The target is the zinc-dependent sulfurtransferase SufU from Lactobacillales.

Target sequence: MALSRLESLYRQVILDHSSRPRNFGALDQATGSLELDNPTCGDVIHLHLRLVDDRIEDVSFTGHGCSISTASASMMTEQIKGKTIDESKQMIEEFLLLVQGAELEDSHLGDAEVLSGVAKFPARIRCATLSWKALERMLLNPTQNAKEESK

Starting minibinder: DEDDVDEFFRRLRLDPEQRRIFRAIIKYFYRYFKRNGLLPRGMTLREFRRLVIRLLMADDDEDDDESFFELLRARLRQ

Predicted structure:
Amino acid sequence: MALSRLESLYRQVILDHSSRPRNFGALDQATGSLELDNPTCGDVIHLHLRLVDDRIEDVSFTGHGCSISTASASMMTEQIKGKTIDESKQMIEEFLLLVQGAELEDSHLGDAEVLSGVAKFPARIRCATLSWKALERMLLNPTQNAKEESK
Amino acid sequence: DEDDVDEFFRRLRLDPEQRRIFRAIIKYFYRYFKRNGLLPRGMTLREFRRLVIRLLMADDDEDDDESFFELLRARLRQ
């Protein structure tokens, strides 16, 4: 059926980014880091940024969790590399609205737009947002090296 | 081309959110195949979308989710 094939394509996106996550690993000369965990599902992200002036020069992540949280982090890191803090804050706002079902006409999310599919599954929204919330908190204190808990 | 997309949306009775997801998936895979050198030279997003819609609307074996991805990849080689 056409619907099952469409779902298959969606799953291939998630599988691609969860099994071969982009920007996964340590980051040379990181200027800040944040570990954020989701105590409800046990997902953990450790996000590393290298900020130069007001721009994210480079980014990486490690951690463990469900395929949705890993895929979301993978897509996020691809989109924010090279962006300014302000551009990244806008993308965070767009993503958080998107996964709750909002219509965005001209988003800056690129490939991450596919994660709008989690809006119908509230439990998956927390998985999808973990990395974006970690980014949000890091941009408030860009030189932190912290461990926090998502609420 | 717009008519093909509208017909696809109507036949599957996709709500607005599903239509947005479909458009995002199409863009994603267009970029994916282009980055990996798997897209025929010069194929546009519009042409790629039309191919995907045609394959999705074909009434054939739908038991294997990985089968559709491989079907799409095989058709792009031709």
């Amino acid at each position: 059926m056409a619907l099952s094939r469409l779902e298959s394509l969606y799953r291939q996106v998630i599988l691609d980014h969860s099994s071969r996550p982009r920007n996964f690993g340590a980051l040379d000369q990181a200027t800040g880091s944040l570990e954020l965990d989701n105590p409800t599902c046990g997902d953990v992200i450790h996000l590393h940024l290298r900020l130069v002036d007001d721009r994210i020069e480079d980014v990486s992540f490690t951690g463990h969790g469900c395929s949705i949280s890993t895929a979301s982090a993978s897509m996020m890191t691809e989109q924010i590399k090279g962006k300014t803090i302000d551009e990244s804050k806008q993308m965070i706002e767009e993503f958080l609205l998107l996964v709750q079902g909002a219509e965005l006409e001209d988003s800056h999310l690129g490939d991450a737009e596919v994660l709008s599919g989690v809006a119908k599954f509230p439990a998956r929204i927390r998985c999808a947002t973990l990395s974006w919330k970690a980014l949000e908190r890091m941009l408030l204190n860009p030189t932190q090296n912290a461990k926090e808990e998502s609420k | 081309d717009e008519d093909d997309v509208d017909e696809f949306f109507r036949r599957l009775r996709l709500d607005p959110e599903q239509r947005r997801i479909f458009r995002a998936i199409i863009k994603y895979f267009y970029r994916y195949f282009k980055r990996n050198g798997l897209l025929p030279r010069g194929m546009t997003l519009r042409e790629f979308r039309r191919l995907v819609i045609r394959l999705l609307m074909a009434d054939d074996d739908e038991d294997d989710d990985e089968s559709f991805f491989e079907l799409l990849r095989a058709r792009l080689r031709q």

Every structure and every shift in binding described here is a computed prediction, not a measurement.

Q: What happens when the binder's arginine 20 goes to lysine? Arg20 lies against the target's Glu103 and forms a salt bridge with it.

A: The ranking holds steady, so the starting design remains the current lead. Lys20 trades the salt bridge for hydrogen bonds to the backbone of the target's Gly101 and Ala102, apparently an even exchange.

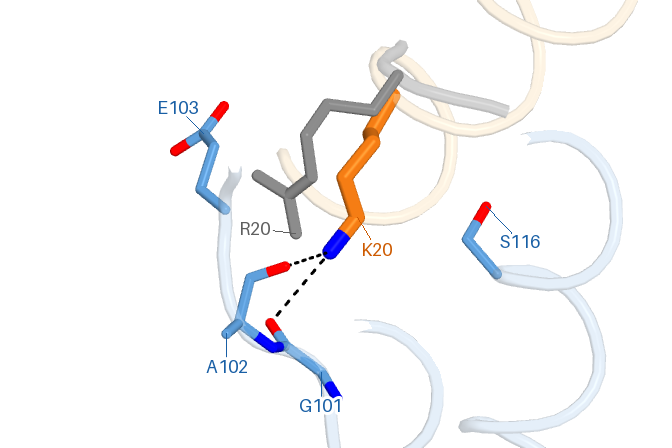
Arginine 20 to lysine near Gly101, Ala102 and Glu103, with the old side chain gray, the new one orange and target residues blue. Dashes in these pictures mark polar contacts in a single prediction; the text follows the consensus of the predictions, so the two can differ.

Q: What about phenylalanine 29 to glycine, arginine 31 to histidine and aspartate 60 to glutamine together? Phe29 rests on the target's Leu9 and Val13, while Arg31 and Asp60 form salt bridges with its Asp111 and Arg5.

A: The design ranks far lower and is dropped. It cannot be placed reliably on the target. Losing a hydrophobic ring and both charges could explain this, and glycine may loosen the binder's second helix, but the effects cannot be separated.

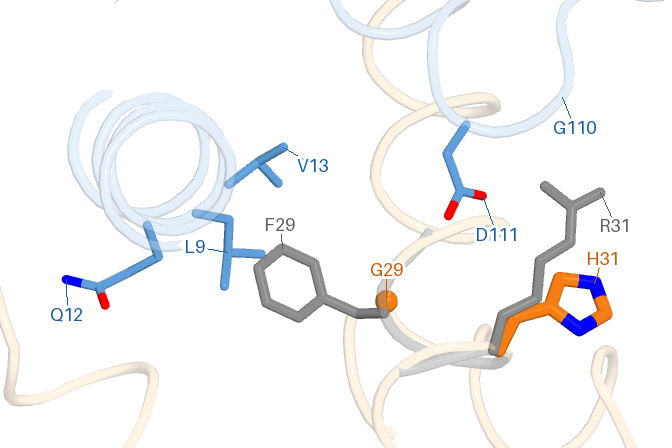
Phenylalanine 29 to glycine and arginine 31 to histidine, overlaid on the earlier pose near the target's Leu9, Val13 and Asp111.

Q: How do proline 16 to leucine, tyrosine 28 to tryptophan and glutamate 66 to serine fare? Pro16 grazes the target's Glu103, and Glu66 has no lasting partner. Tyr28 meets the target's Val13, His17 and Asp111, and hydrogen bonds to Asp16 and His17.

A: The modelled interface deteriorates, and the changes are discarded. Trp28 loses the target's His17 and hydrogen bonds to Asp111 instead, while Leu16 and Ser66 stay peripheral. The missing tyrosine hydroxyl is a plausible cause, though this step does not isolate it.

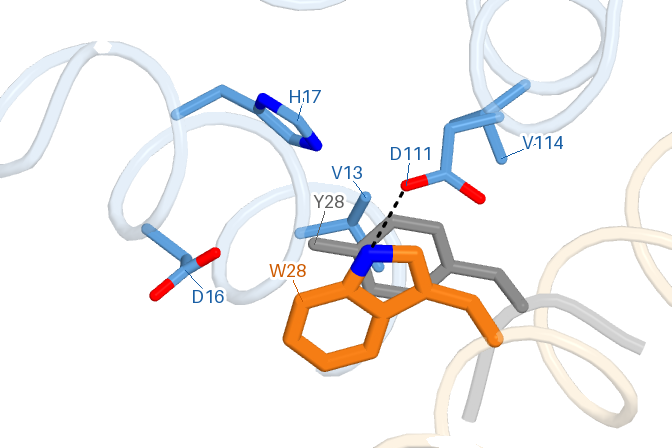
Tyrosine 28 to tryptophan among the target's Val13, Asp16, His17 and Asp111.

Q: What does leucine 12 to histidine do? Leu12, in the binder's first helix, touches the target's Ala2.

A: Predicted binding is essentially unchanged, and the current lead stays. His12 still meets the target's Ala2, suggesting that this contact does not require leucine.

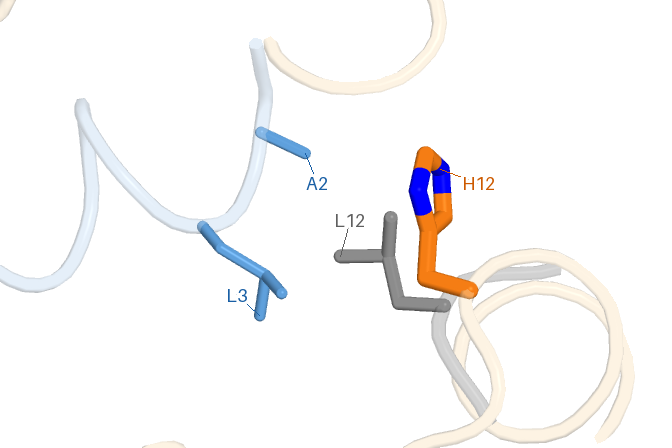
Leucine 12 to histidine beside the target's Ala2 and Leu3.

Q: And glutamate 62 to alanine? Glu62 sits in a binder loop, brushing the target's Met1 and Arg5.

A: It ranks level and is not kept. Ala62 only skims the target's Arg5, so the original charge probably contributed little.

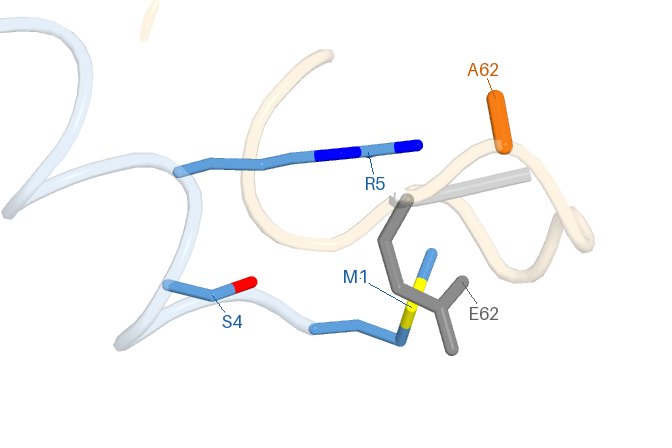
Glutamate 62 to alanine near the target's Met1 and Arg5.

Q: What follows from leucine 14 to isoleucine? Leu14, in the loop before the binder's second helix, just reaches the target's Leu3.

A: The modelled interface is no better or worse, so leucine stays. Ile14 sits more firmly against the target's Leu3, but gains and losses elsewhere, including loss of the salt bridge from the binder's Arg20, may cancel out.

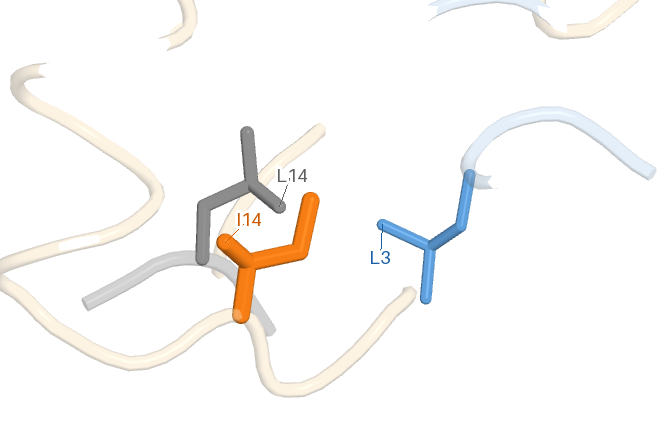
Leucine 14 to isoleucine next to the target's Leu3.

Q: How about glutamate 66 to isoleucine? Glu66, in the binder's fourth helix, makes no consistent contact with the target.

A: The ranking hardly moves, and the change is set aside. Ile66 finds no partner either, which likely explains the indifference.

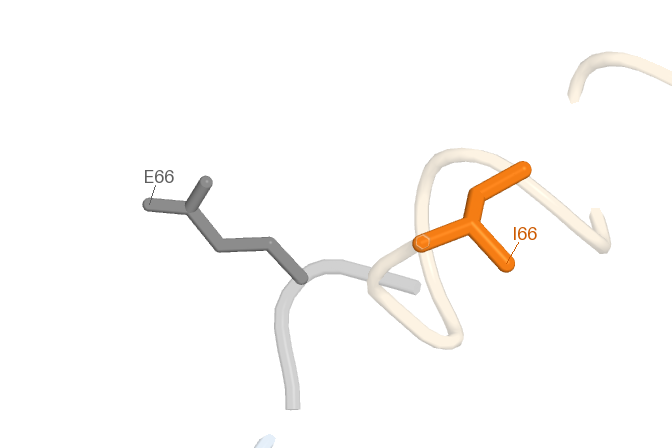
Glutamate 66 to isoleucine, with the old binder overlaid on the new pose and no target residue close enough to draw.

Q: What comes of combining arginine 20 to methionine, tyrosine 28 to arginine and aspartate 65 to proline? Arg20 pairs with the target's Glu103, Tyr28 hydrogen bonds to its Asp16 and His17, and Asp65 touches its Ser8 and pairs with Arg11.

A: The combination is predicted to weaken binding sharply and is dropped. No dependable binding arrangement emerges. It removes salt-bridging charges and an aromatic ring while putting proline into a helix, and any of these could contribute.

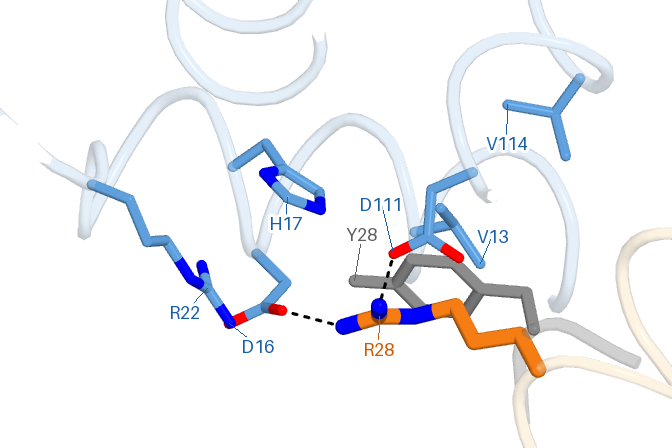
Tyrosine 28 to arginine near the target's Val13, Asp16, His17 and Asp111.

Q: Where does aspartate 15 to glutamine leave the design? Asp15, a binder loop residue, has a glancing contact with the target's Lys120.

A: It ranks about where it did, and aspartate stays. Gln15 loses that contact, which was presumably too faint to matter.

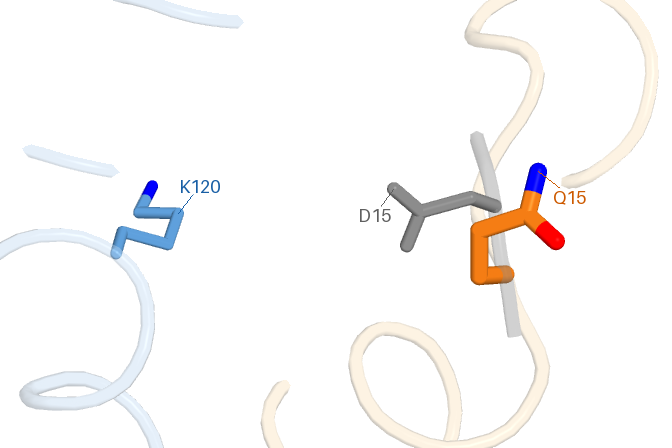
Aspartate 15 to glutamine near the target's Lys120.

Q: What is the effect of aspartate 65 to alanine? Asp65 lies against the target's Ser8 and forms a salt bridge with its Arg11.

A: Predicted binding stays much the same, as does the current lead. Ala65 keeps the contact with the target's Ser8, and the binder's Asp63 gains a hydrogen bond to the target's Ser4. The salt bridge seems dispensable, or else is compensated.

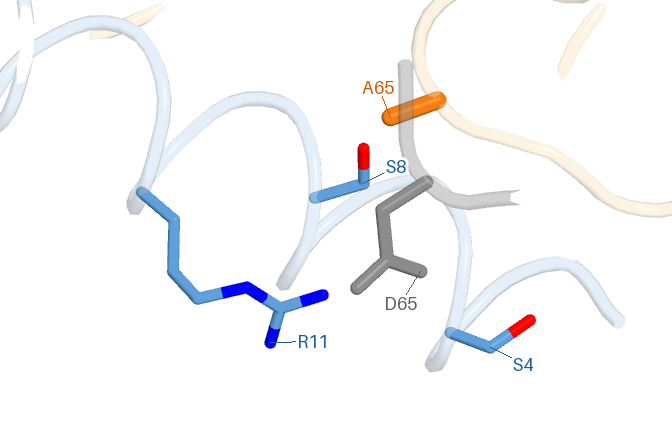
Aspartate 65 to alanine beside the target's Ser4, Ser8 and Arg11.

Q: What happens with leucine 56 to methionine? Leu56, in the binder's third helix, leans on the target's Arg5.

A: The modelled interface improves, making this the current lead. Met56 keeps the target's Arg5 and also reaches its Leu6. The longer, flexible side chain probably covers hydrophobic surface that branched leucine misses.

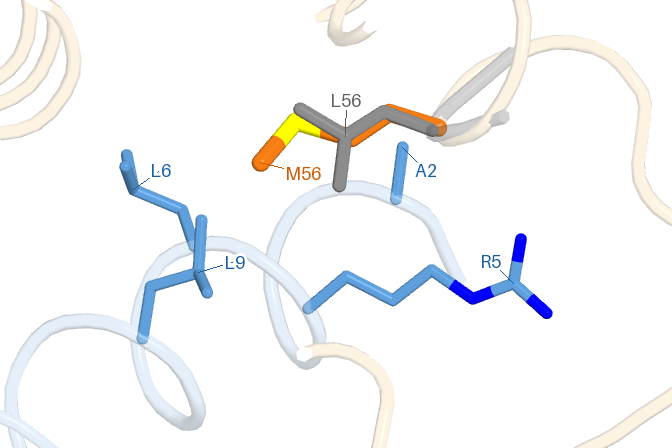
Leucine 56 to methionine near the target's Arg5 and Leu6.

Q: How does phenylalanine 69 to methionine fare? Phe69, in the binder's fourth helix, lies against the target's Gln12.

A: It ranks lower, so phenylalanine stays. Met69 still touches the target's Gln12, but the binder's Tyr28 loses contact with the target's His17 and Val114. The rigid ring may help seat the neighbouring parts of the interface.

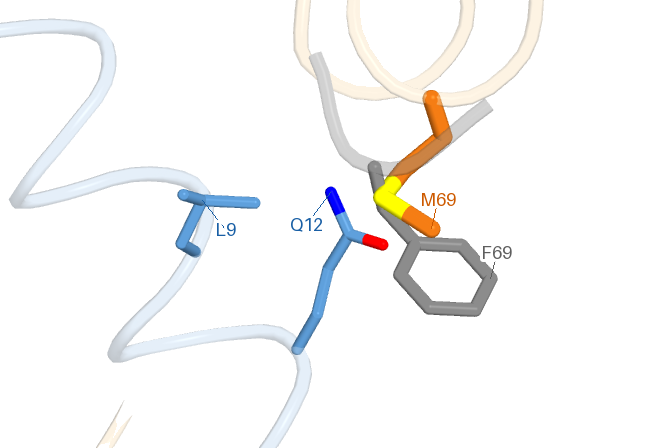
Phenylalanine 69 to methionine beside the target's Leu9 and Gln12.

Q: What about leucine 14 to phenylalanine? Leu14 makes only light contact with the target's Leu3.

A: This is predicted to strengthen binding and joins Met56 in the current lead. Phe14 covers the target's Leu3 and Leu6, while the binder's Gln18, Ile21 and Ile25 gain contacts too. Isoleucine here reached only Leu3, so the ring's wider span likely matters.

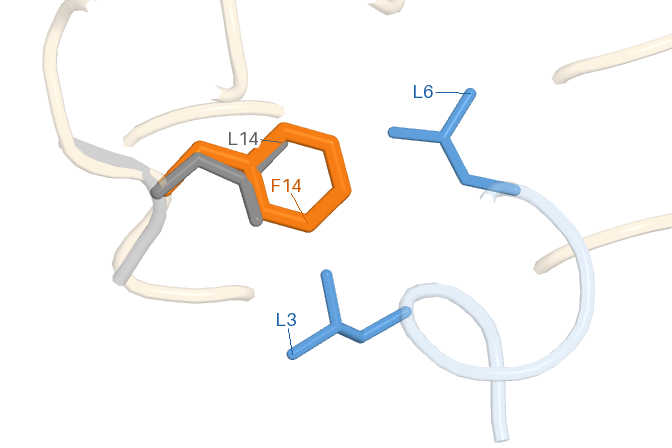
Leucine 14 to phenylalanine against the target's Leu3 and Leu6.

Q: What does isoleucine 21 to leucine do? Ile21, in the binder's second helix, contacts the target's Leu6 and Gly117.

A: The design ranks higher and becomes the current lead. Leu21 adds the target's Tyr10 and Val114 to those partners. Its size is the same, but branching farther from the backbone seems to fit this hydrophobic patch better.

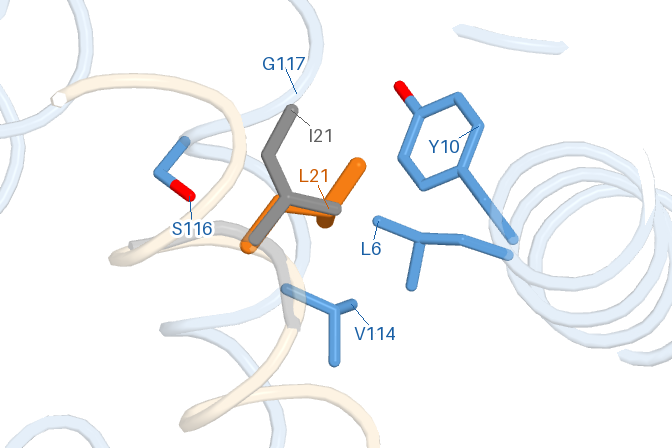
Isoleucine 21 to leucine among the target's Leu6, Tyr10, Val114 and Gly117.

Q: And glutamine 18 to tryptophan? Gln18, early in the same binder helix, touches the target's Leu3.

A: The modelled interface deteriorates, and glutamine stays. Trp18 spreads across the target's Leu3, Leu6, Glu7 and Lys120, but the binder's Phe14 loses Leu6 and its Leu21 loses Val114. The bulky ring probably crowds out neighbours that already fit well.

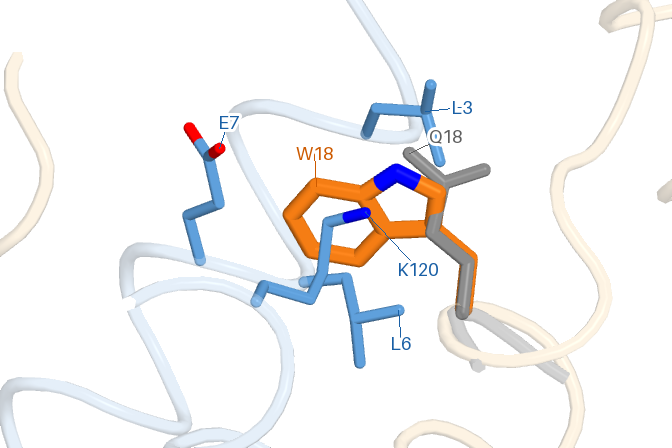
Glutamine 18 to tryptophan near the target's Leu3, Leu6, Glu7 and Lys120.

Q: What follows from phenylalanine 68 to proline? Phe68, in the binder's fourth helix, rests against the target's Arg5 and Leu9.

A: The change is predicted to weaken binding and is discarded. Pro68 keeps both partners and adds the target's Ser8, while the binder's Arg20 loses its salt bridge. Proline offers less hydrophobic surface and lacks a backbone hydrogen bond donor, so it may both fill the site poorly and strain the helix.

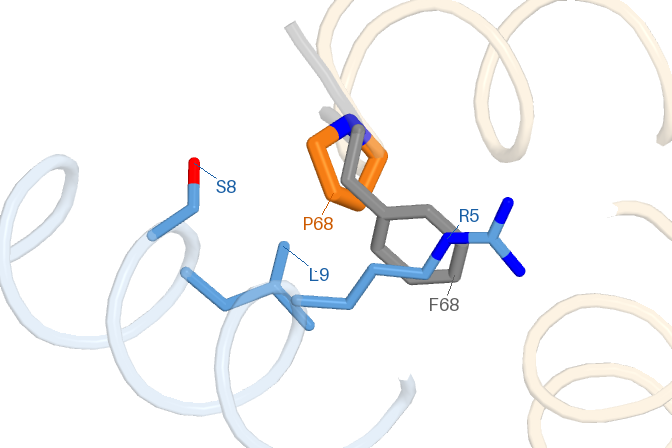
Phenylalanine 68 to proline beside the target's Arg5, Ser8 and Leu9.

Q: How do leucine 12 to alanine, arginine 20 to lysine and leucine 72 to isoleucine fare together? Leu12 touches the target's Ala2, Arg20 pairs with its Glu103 and hydrogen bonds to the Gly101 backbone, and Leu72 has no regular target partner.

A: The design ranks higher, and all three changes enter the current lead. Ala12 only brushes the target's Ala2, Lys20 keeps the hydrogen bond but not the salt bridge, and Ile72 reaches the target's Leu9. That new hydrophobic contact could help, and Lys20 alone was neutral earlier, but no single change can be credited.

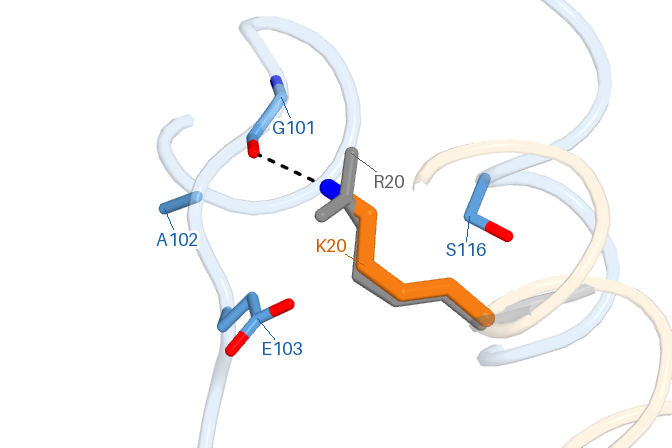
Arginine 20 to lysine near the target's Gly101, Ala102 and Glu103.

Q: What happens with isoleucine 25 to lysine? Ile25, midway along the binder's second helix, nestles among the target's Leu6, Leu9, Tyr10 and Val114.

A: The modelled interface deteriorates severely, so isoleucine stays. The binder shifts on the target, with Lys25 forming a salt bridge to the target's Glu7 and a hydrogen bond to its Tyr10. The binder's Phe14 loses the target's Leu6, and its Asp15 and Glu17 lose Lys120. Burying a charge is costly, and the binder probably moves to avoid it.

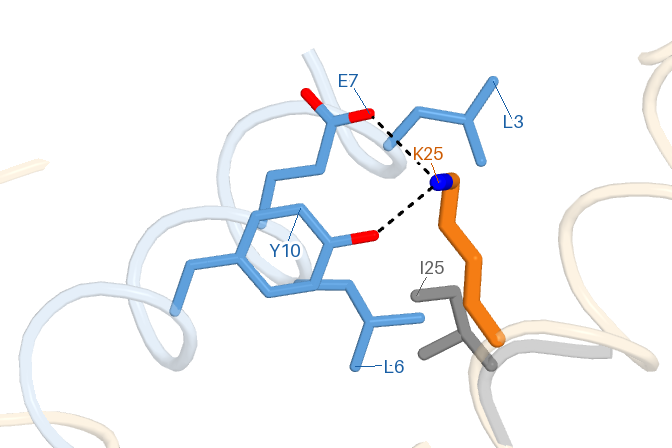
Isoleucine 25 to lysine near the target's Leu3, Leu6, Glu7 and Tyr10, with the old binder overlaid on the new pose.

The best design overall carries Ala12, Phe14, Lys20, Leu21, Met56 and Ile72. It ranks far higher than the starting design, and its interface is predicted with confidence.

Final sequence: DEDDVDEFFRRARFDPEQRKLFRAIIKYFYRYFKRNGLLPRGMTLREFRRLVIRLMMADDDEDDDESFFELIRARLRQ

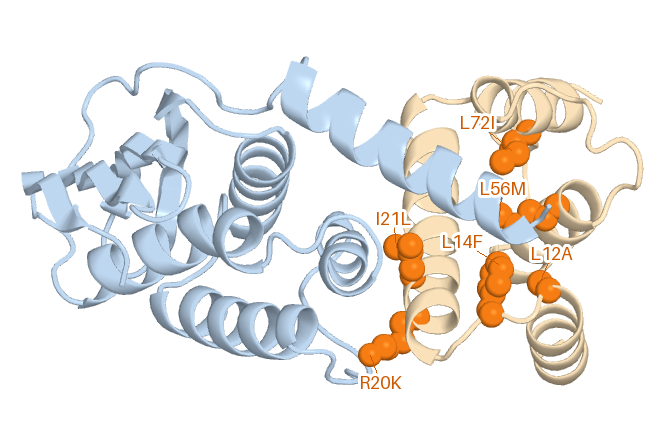
The final complex, with the target pale blue, the binder pale orange and side chains that differ from the start as orange spheres.

The predictions favor well-fitted hydrophobic side chains over the target's Leu3, Leu6, Leu9, Tyr10 and Val114. On the binder, that means a broad ring at 14, leucine at 21, a nonpolar residue such as isoleucine at 25 and a flexible methionine at 56. They also favor keeping Phe68 against the target's Arg5 and Leu9, and Phe69 against its Gln12. The binder's Tyr28, Phe29 and Ile72 look useful too, although these positions changed only in combinations.

Around that core, the binder's Asp15 pairs with the target's Lys120, Lys27 with Glu113, and Arg31 and Arg35 with Asp111. Not every salt bridge appears necessary, since those from binder positions 20 and 65 can go with little predicted effect, and positions 12, 62 and 66 tolerate the single changes tried. The predictions argue against a charge at 25, proline at 68 and a bulky ring at 18 that gains contacts at its neighbours' expense.